# Side-chain replacements in a minibinder against a Mycosphaerellales glutathione transferase

The target was a glutathione transferase from Mycosphaerellales.

Target sequence: MSAAALLPITSTFALPLSIYHIFLQVRVSFKRIASRTSLEASSKPQSEKNDDPLLAAFRAQSNFTENVPLALILAGAVELNGGSKTVLTAALSALVVFRIAHAEYGLMAKGYGGKGRPIGFFGTAGVIVGLAAYGAWLARGN

Starting binder sequence: PPPPLTPEEEKELNKAEAAATAFLASAFLEAMDVVGDDVKEEDPEGGEIHEKAYKAVSKAMGEVVVAQLKKA

Predicted starting complex, target first:
Amino acid sequence: MSAAALLPITSTFALPLSIYHIFLQVRVSFKRIASRTSLEASSKPQSEKNDDPLLAAFRAQSNFTENVPLALILAGAVELNGGSKTVLTAALSALVVFRIAHAEYGLMAKGYGGKGRPIGFFGTAGVIVGLAAYGAWLARGN
Amino acid sequence: PPPPLTPEEEKELNKAEAAATAFLASAFLEAMDVVGDDVKEEDPEGGEIHEKAYKAVSKAMGEVVVAQLKKA
């Protein structure tokens, strides 16, 4: 049994999530440079305007980094403890959807007010707590 | 305060954005081809669900990423 065969679900879902993470970092970098060249950005009040694309991009990257590595660690623990591959697939697929919703249909939506923001936040929290609970029960039953 | 970008620097930024878009789009296309054949052998119904779900979400994520990078 190879290590790749041991974690096939978590490892395969880590790939698109990692590519998306790179996208989030790239977007922050380009928004940072654009904000330095935009007259609208330089003249923007120091207020917390809802249409600050750099702040939105930074928050999207930060929120992903705060939550997704934890979710992957928990998914890996579940898979190592013999968790259902179907449950893992559903949880990680939901995670992907919730991260897209949180960032692209929430924070990057006009005014930070996209409906994806609360859906993505509570959905991600549910995946994390669910995987943690499932993993803990599996560890106790093994 | 940092000075504004020159026209040459803006041109290079646009080229970098286009290159990043092409790279990320290609990466998601390659990710869609990653499948867990050993998952299908162990659990054929679960493995088929895994493949379909993985490809669907990778495709959706890639399409969203490309769309977001094309925005001005």

All structures and outcomes described here were predicted computationally, and none was measured in an experiment.

## A27I

The starting binder served as the first baseline. Its A27, in helix 1, rested against target I19. Per the model, binding after A27I moved sharply downward. The design could not be placed on the target with confidence, so its contacts were unknown. Isoleucine may have been too bulky for the space beside target I19 in the starting arrangement.

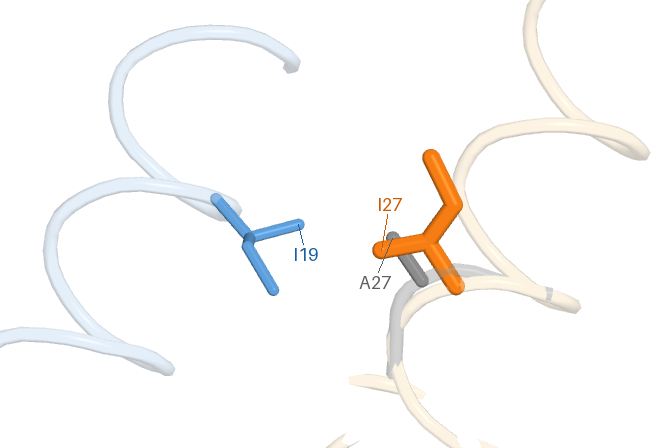
A27I beside target I19, with the old side chain in gray, the new one in orange and the target residue in blue. The close-ups each come from a single predicted structure, whose polar contacts are dashed; the text counts only contacts that most of the models share.

## F28V

Binder F28, in helix 1, lay against target P16, I19 and Y20. The binder with F28V was predicted to underperform the baseline. Valine retained only target I19. Elsewhere, binder E17 gained a salt bridge to target K31, while binder Q68 and L69 lost their packing against target E104 and F23, respectively. Valine was probably too short to span the nonpolar patch that the ring had covered.

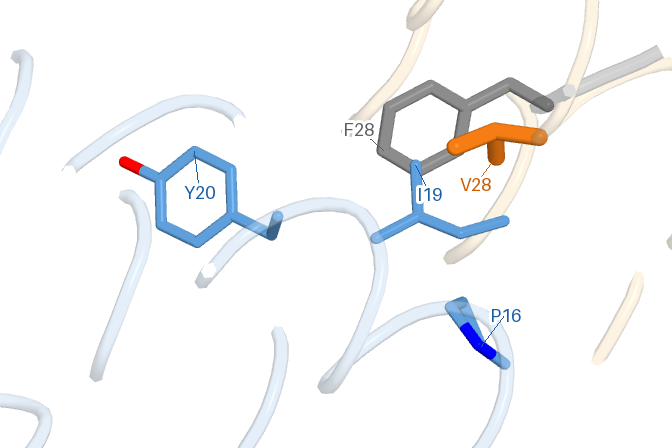
F28V with target P16, I19 and Y20.

## D38L + I49E

Binder D38, in helix 1, only grazed target A5, and binder I49, in helix 2, had similarly faint contact with target T89. Introducing D38L + I49E gave a large improvement in predicted binding, and this design became the baseline.

The binder settled into a different position, with its L38 against target P8, I9 and T12 and its E49 against target A90. Binder E17 formed a salt bridge with target K31, and binder L24 reached target V26. Binder F28 gave up target I19 and gained target V96, while binder V39 left target P8 and I9. Leucine plausibly suited that largely nonpolar patch better than a charged aspartate would, but the effects of the two replacements and the repositioning could not be separated.

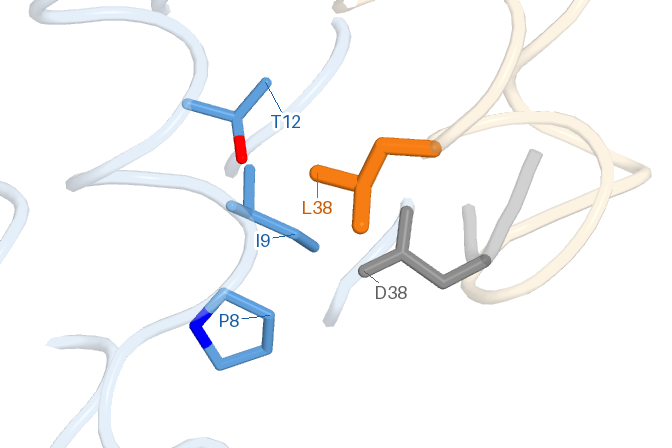
D38L with target P8, I9 and T12, the old binder overlaid on the new pose.

## E49A + E63Y

In binder helix 2, E49 touched target A90 and E63 was hydrogen-bonded to target Y105. Given E49A + E63Y, the binder was expected to bind about as well as before, and the baseline was retained. A49 still met target A90, and Y63 packed against target Y105 in place of the hydrogen bond. Among other changes, binder L5 gained a backbone hydrogen bond to target T37, and binder M61 lost target Y20 and F23. Neither glutamate appeared essential, although opposing effects could have cancelled.

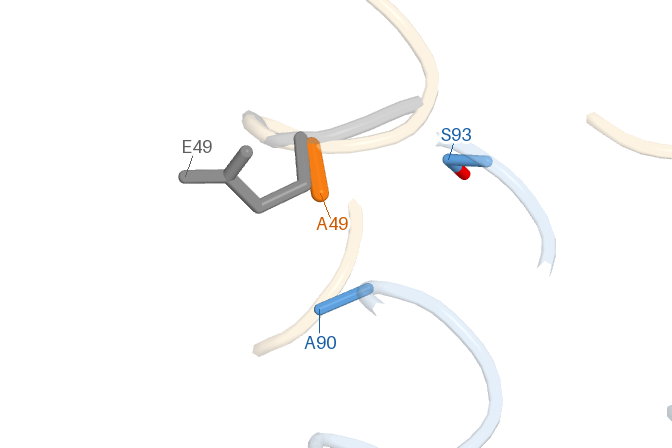
E49A with target A90 and S93.

## A27T

Binder A27 still faced target I19 from helix 1. Modelled binding after A27T moved neither up nor down appreciably, and the replacement was not kept. Threonine made the same contact. Because threonine and isoleucine both branch at the β-carbon, branching alone seemed unlikely to explain the A27I result. Threonine's smaller size or the binder's altered position could have made the difference.

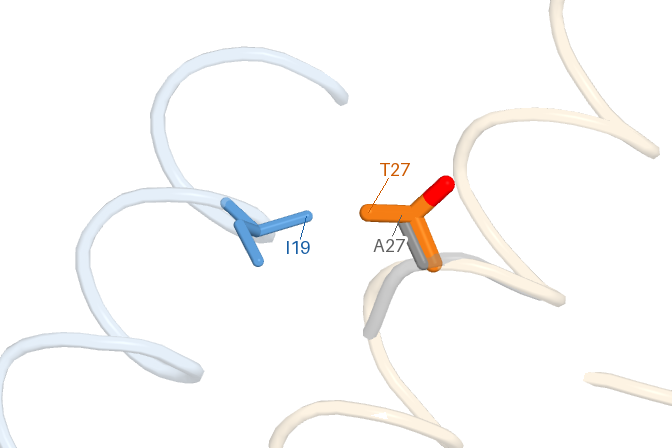
A27T beside target I19.

## E41S

Binder E41, in helix 1, had no consistent contact with the target. The binder with E41S roughly matched the baseline in predicted binding and was not adopted. Serine found no lasting partner either, suggesting that side-chain length and charge mattered little here.

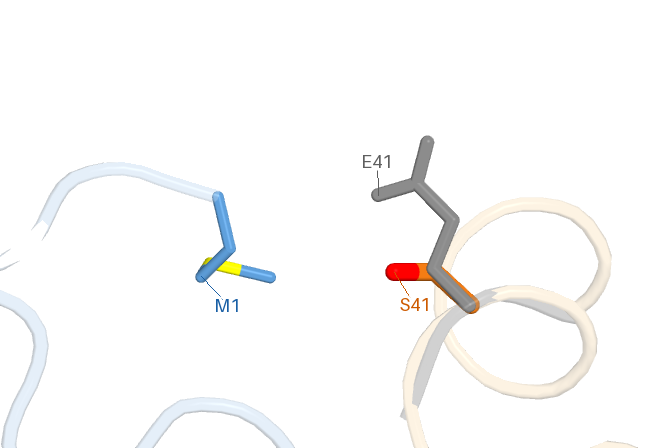
E41S shown with target M1.

## F28L

In the baseline, binder F28 sat among target P16, Y20, V96 and I100. Introducing F28L produced no clear shift in computed binding, so phenylalanine stayed. Leucine held target P16 and Y20 only. Contacts elsewhere were redistributed: binder A53 reached target V96, for example, while binder V57 lost target V97. Leucine, longer than valine, may have covered enough of the patch, although the two were tested on different baselines.

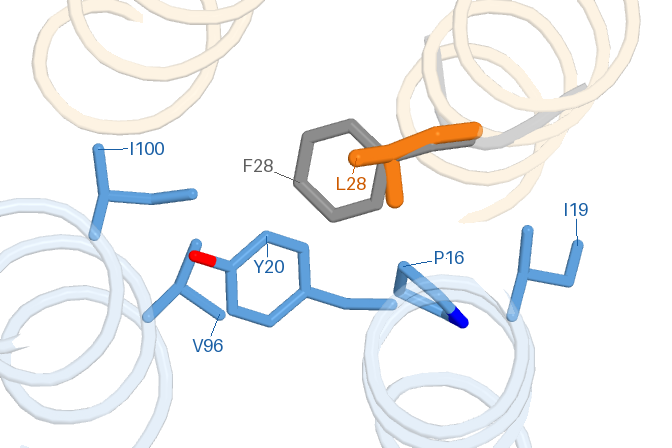
F28L with target P16, I19, Y20, V96 and I100.

## L13V

Binder L13, early in helix 1, contacted target F30, I33 and A34. With L13V, the binder was predicted to bind much as the baseline did, and the replacement was set aside. Valine touched only target I33, which binder L5 now also reached. Full coverage of this patch was apparently dispensable, or the added contact compensated.

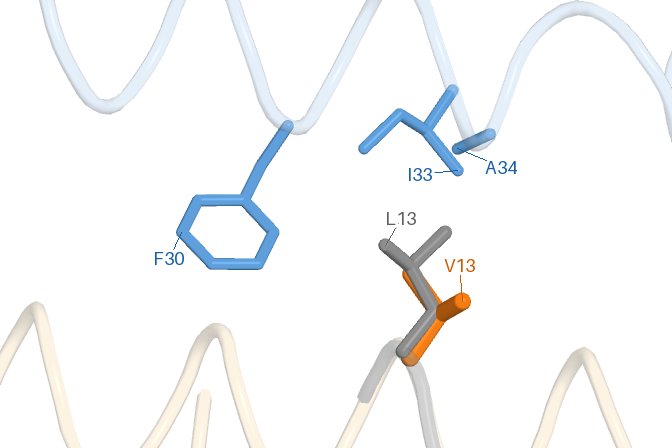
L13V with target F30, I33 and A34.

## A27T + A31G

In binder helix 1, A27 lay against target I19 and A31 against target L15 and P16. Per the model, binding after A27T + A31G stayed about level, leaving the baseline unchanged. T27 kept target I19, whereas G31 only brushed target L15 and P16. The methyl group of binder A31 therefore seemed to contribute little, and the helix apparently tolerated the extra flexibility of glycine.

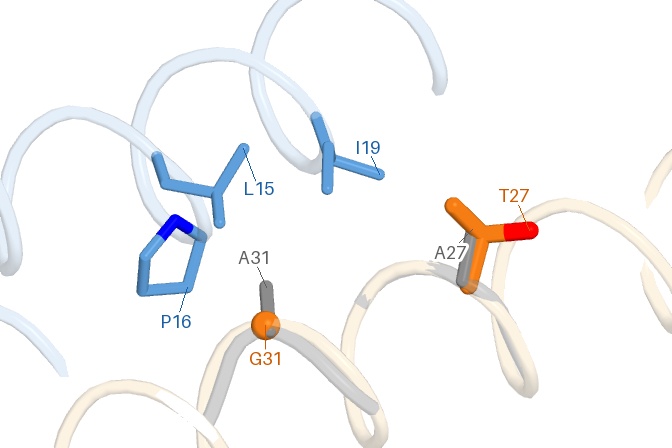
A27T + A31G with target L15, P16 and I19.

## E42L + V64P

Binder E42, in helix 1, touched target P8 and formed a salt bridge with target K85. Binder V64, in helix 2, met target F23 and E104. The binder with E42L + V64P fell far short of the baseline in predicted binding.

L42 contacted target P8 and I9 but could not keep the salt bridge, and binder L38 lost those same two partners. P64 retained only target E104. Proline lacks the amide hydrogen needed for helical hydrogen bonding and may have distorted helix 2, but either replacement could have driven the decline.

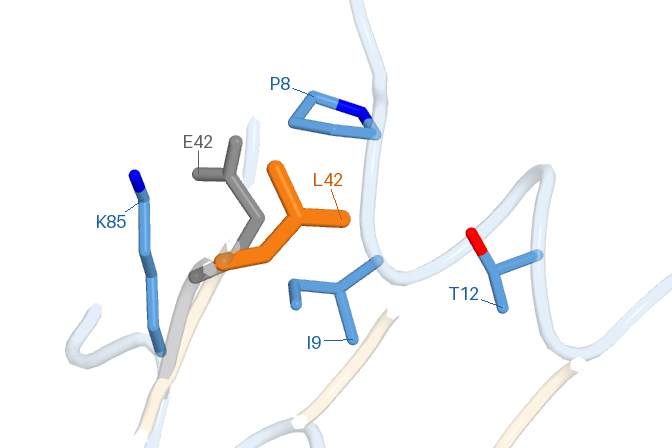
E42L with target P8, I9, T12 and K85.

## L5R + V34D

Binder L5, in the N-terminal loop, leaned on target R36 and T37, while binder V34, in helix 1, scarcely reached target T12. Introducing L5R + V34D left predicted binding essentially unchanged, and neither was carried forward. R5 packed against target I33 and T37, hydrogen-bonding to T37 and to the backbone of I33. D34 had no stable partner, and binder P2 lost target R36. The new hydrogen bonds may have done little more than replace bonds to water.

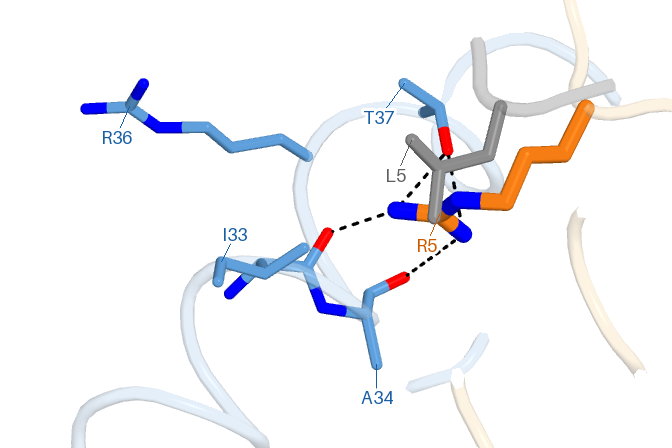
L5R with target I33, A34, R36 and T37.

## E17Y + A31F

In binder helix 1, E17 contacted target F30 and formed a salt bridge with target K31, and A31 faced target L15 and P16. Given E17Y + A31F, the binder was expected to bind far worse than the baseline.

Y17 lay across target V26, R27 and F30 without the salt bridge, and F31 touched target L15, P16 and I19. Binder A20 lost target F30, and binder D43 lost its hydrogen bond to target T89. Crowding by the ring at binder position 31 and loss of the charge pair were both plausible causes, which this design did not distinguish.

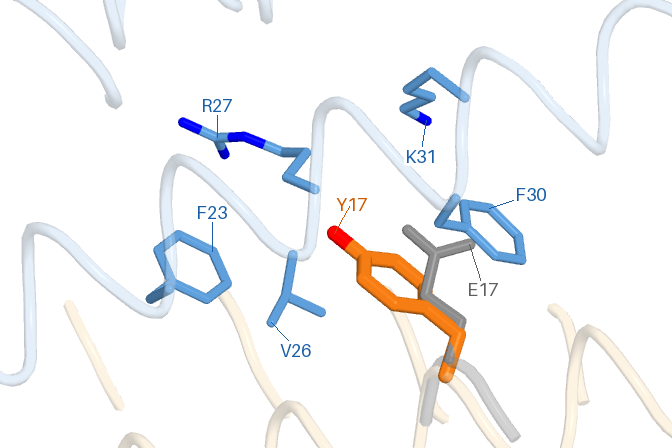
E17Y with target F23, V26, R27, F30 and K31.

## P2E + M61Y

Binder P2, in the N-terminal loop, rested on target R36, and binder M61, in helix 2, fitted among target Y20, F23 and I100. Computed binding after P2E + M61Y dropped far below the baseline.

E2 added a salt bridge to target R36. Y61 kept target Y20 and I100 but not F23, and binder D43 lost its hydrogen bond to target T89. A rigid ring with a polar tip may have fitted this site less well than flexible methionine, though M61Y was not tested alone.

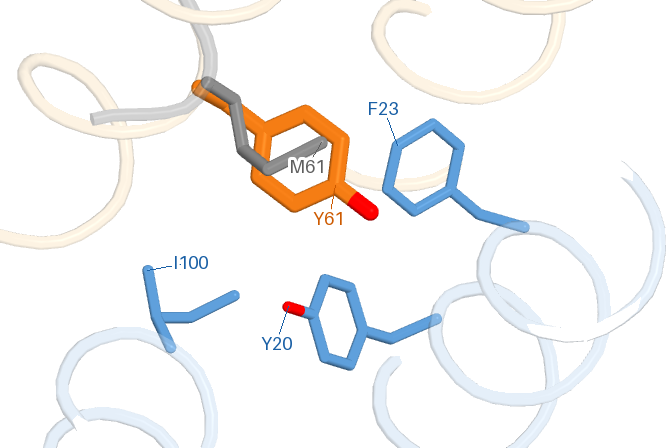
M61Y with target Y20, F23 and I100.

## F28P + E45K

Binder F28 contacted target P16, Y20, V96 and I100, whereas binder E45, in helix 2, made only marginal contact with target T86. The binder with F28P + E45K was predicted to underperform the baseline by a wide margin. No reliable bound arrangement emerged, so there were no contacts to interpret. Proline probably both removed a large nonpolar surface and disturbed helix 1, but an effect of the charge reversal could not be excluded.

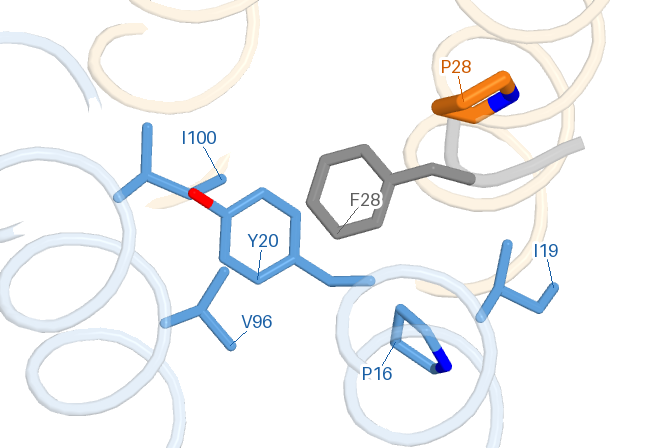
F28P with target P16, I19, Y20, V96 and I100, the variant overlaid on the earlier design's pose.

## H50F

Binder H50, in helix 2, only skimmed target S93 in the baseline. Introducing H50F brought an improvement in predicted binding, and the replacement joined D38L + I49E in the new baseline. F50 packed against target F13. Because it was made alone, this replacement could be credited with the gain, which likely arose from setting a nonpolar ring against an aromatic target side chain.

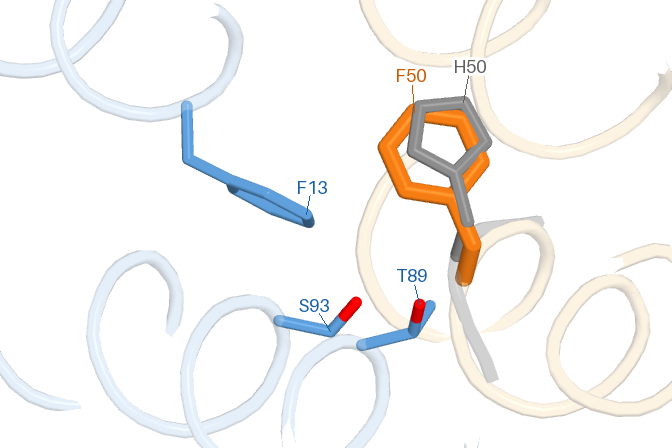
H50F with target F13, T89 and S93.

## A27T revisited

With F50 in place, binder A27 remained against target I19. Given A27T, the binder was expected to bind about the same, and alanine was retained. Threonine again preserved the contact, consistent with a site that accepted a slightly larger side chain without benefiting from it.

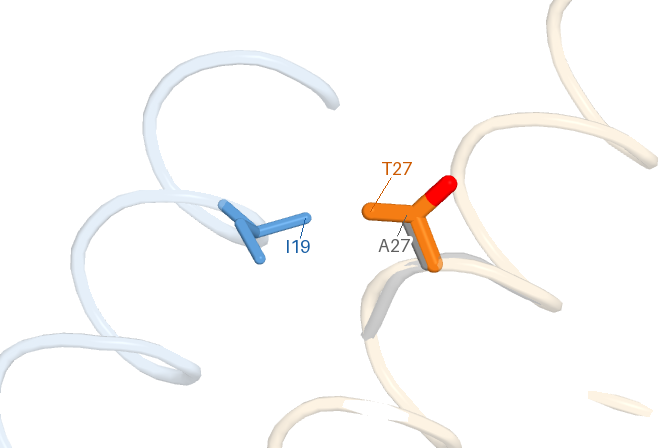
A27T next to target I19.

## F50I

Binder F50 lay against target F13. Per the model, binding after F50I moved downward relative to the baseline. Isoleucine still touched target F13, and binder E63 gained packing against target Y105, but binder L38 lost target P8 and I9 and binder V57 lost target V96. Nonpolar character alone seemed insufficient here, and the reach and flat face of phenylalanine may have seated the binder better.

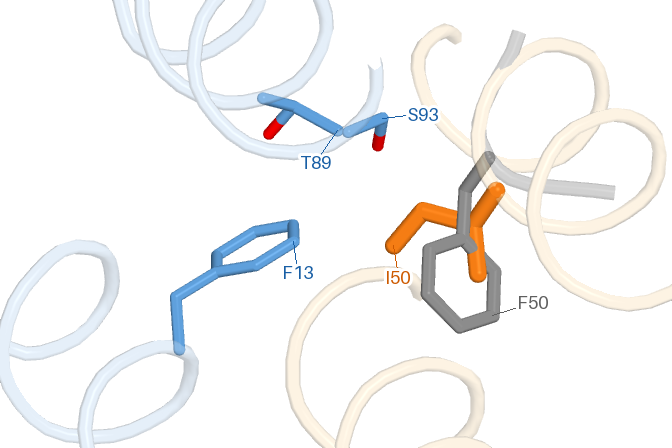
F50I with target F13, T89 and S93.

## V35L + L38A

In binder helix 1, V35 contacted target T12, F13 and P16, and L38 covered target P8, I9 and T12. The binder with V35L + L38A underperformed the baseline in the prediction. L35 lost target P16, and A38 kept only target T12. Uncovering target P8 and I9 was a likely cost, in keeping with the earlier D38L + I49E result, but a poorer fit at binder position 35 could also have contributed.

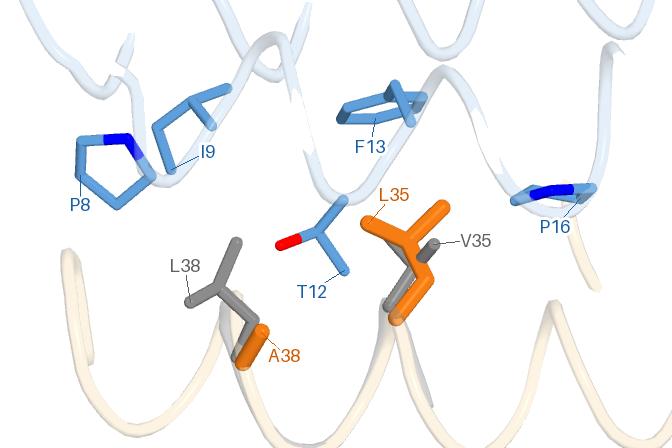
V35L + L38A with target P8, I9, T12, F13 and P16.

## A31Y

Binder A31, in helix 1, sat against target L15 and P16. Introducing A31Y caused a large decline in predicted binding. Tyrosine kept both partners and added target I19, so the contacts alone did not explain the loss. Together with the designs containing A31G and A31F, the result suggested that the binder and target helices approached too closely here to accommodate a ring well.

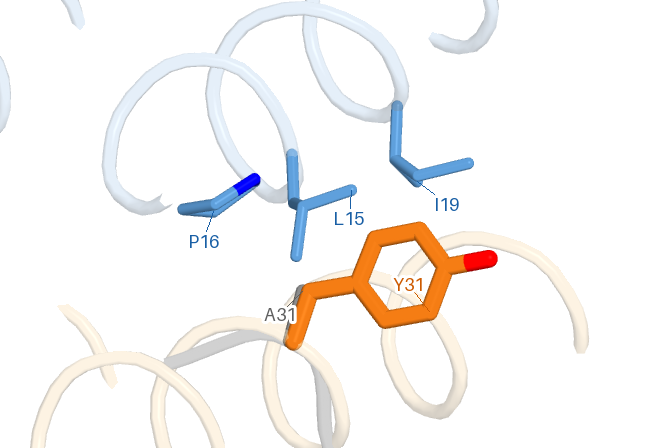
A31Y with target L15, P16 and I19.

## D38L + I49E + H50F

The best design overall carried D38L + I49E + H50F. It was predicted to bind far better than the starting binder, and its interface was modelled with confidence.

Final binder sequence: PPPPLTPEEEKELNKAEAAATAFLASAFLEAMDVVGDLVKEEDPEGGEEFEKAYKAVSKAMGEVVVAQLKKA

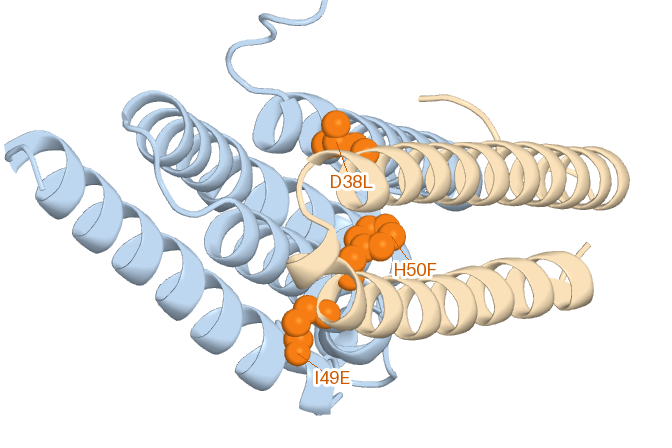
The whole final complex, with the target in pale blue, the binder in pale orange and the side chains that differ from the start as orange spheres.

The predictions favored two binder helices presenting nonpolar side chains of the right size to a largely hydrophobic, helical target surface. The clearest single preference was for phenylalanine over histidine or isoleucine at binder position 50, against target F13. Binder position 28, against target P16 and Y20, suited a large nonpolar residue such as phenylalanine or leucine. Paired replacements gave less direct support for leucine at binder position 38, over target P8, I9 and T12, for methionine at 61, among target Y20, F23 and I100, and for valine at binder positions 35 and 64.

Small residues were favored opposite target L15, P16 and I19: alanine or threonine at binder position 27, and alanine or glycine at 31. The salt bridges from binder E17 and E42 to target K31 and K85 seemed worth preserving, although neither was tested in isolation. Binder positions 5, 13, 34, 41, 49 and 63 tolerated the replacements tried after the binder shifted.

The predictions argued against an aromatic ring at binder position 31 and, at least in the starting arrangement, against isoleucine at 27 or valine at 28. Both designs that put proline inside a binder helix also fared far worse, each alongside a second replacement. An added hydrogen bond, salt bridge or packing contact did not by itself ensure better predicted binding.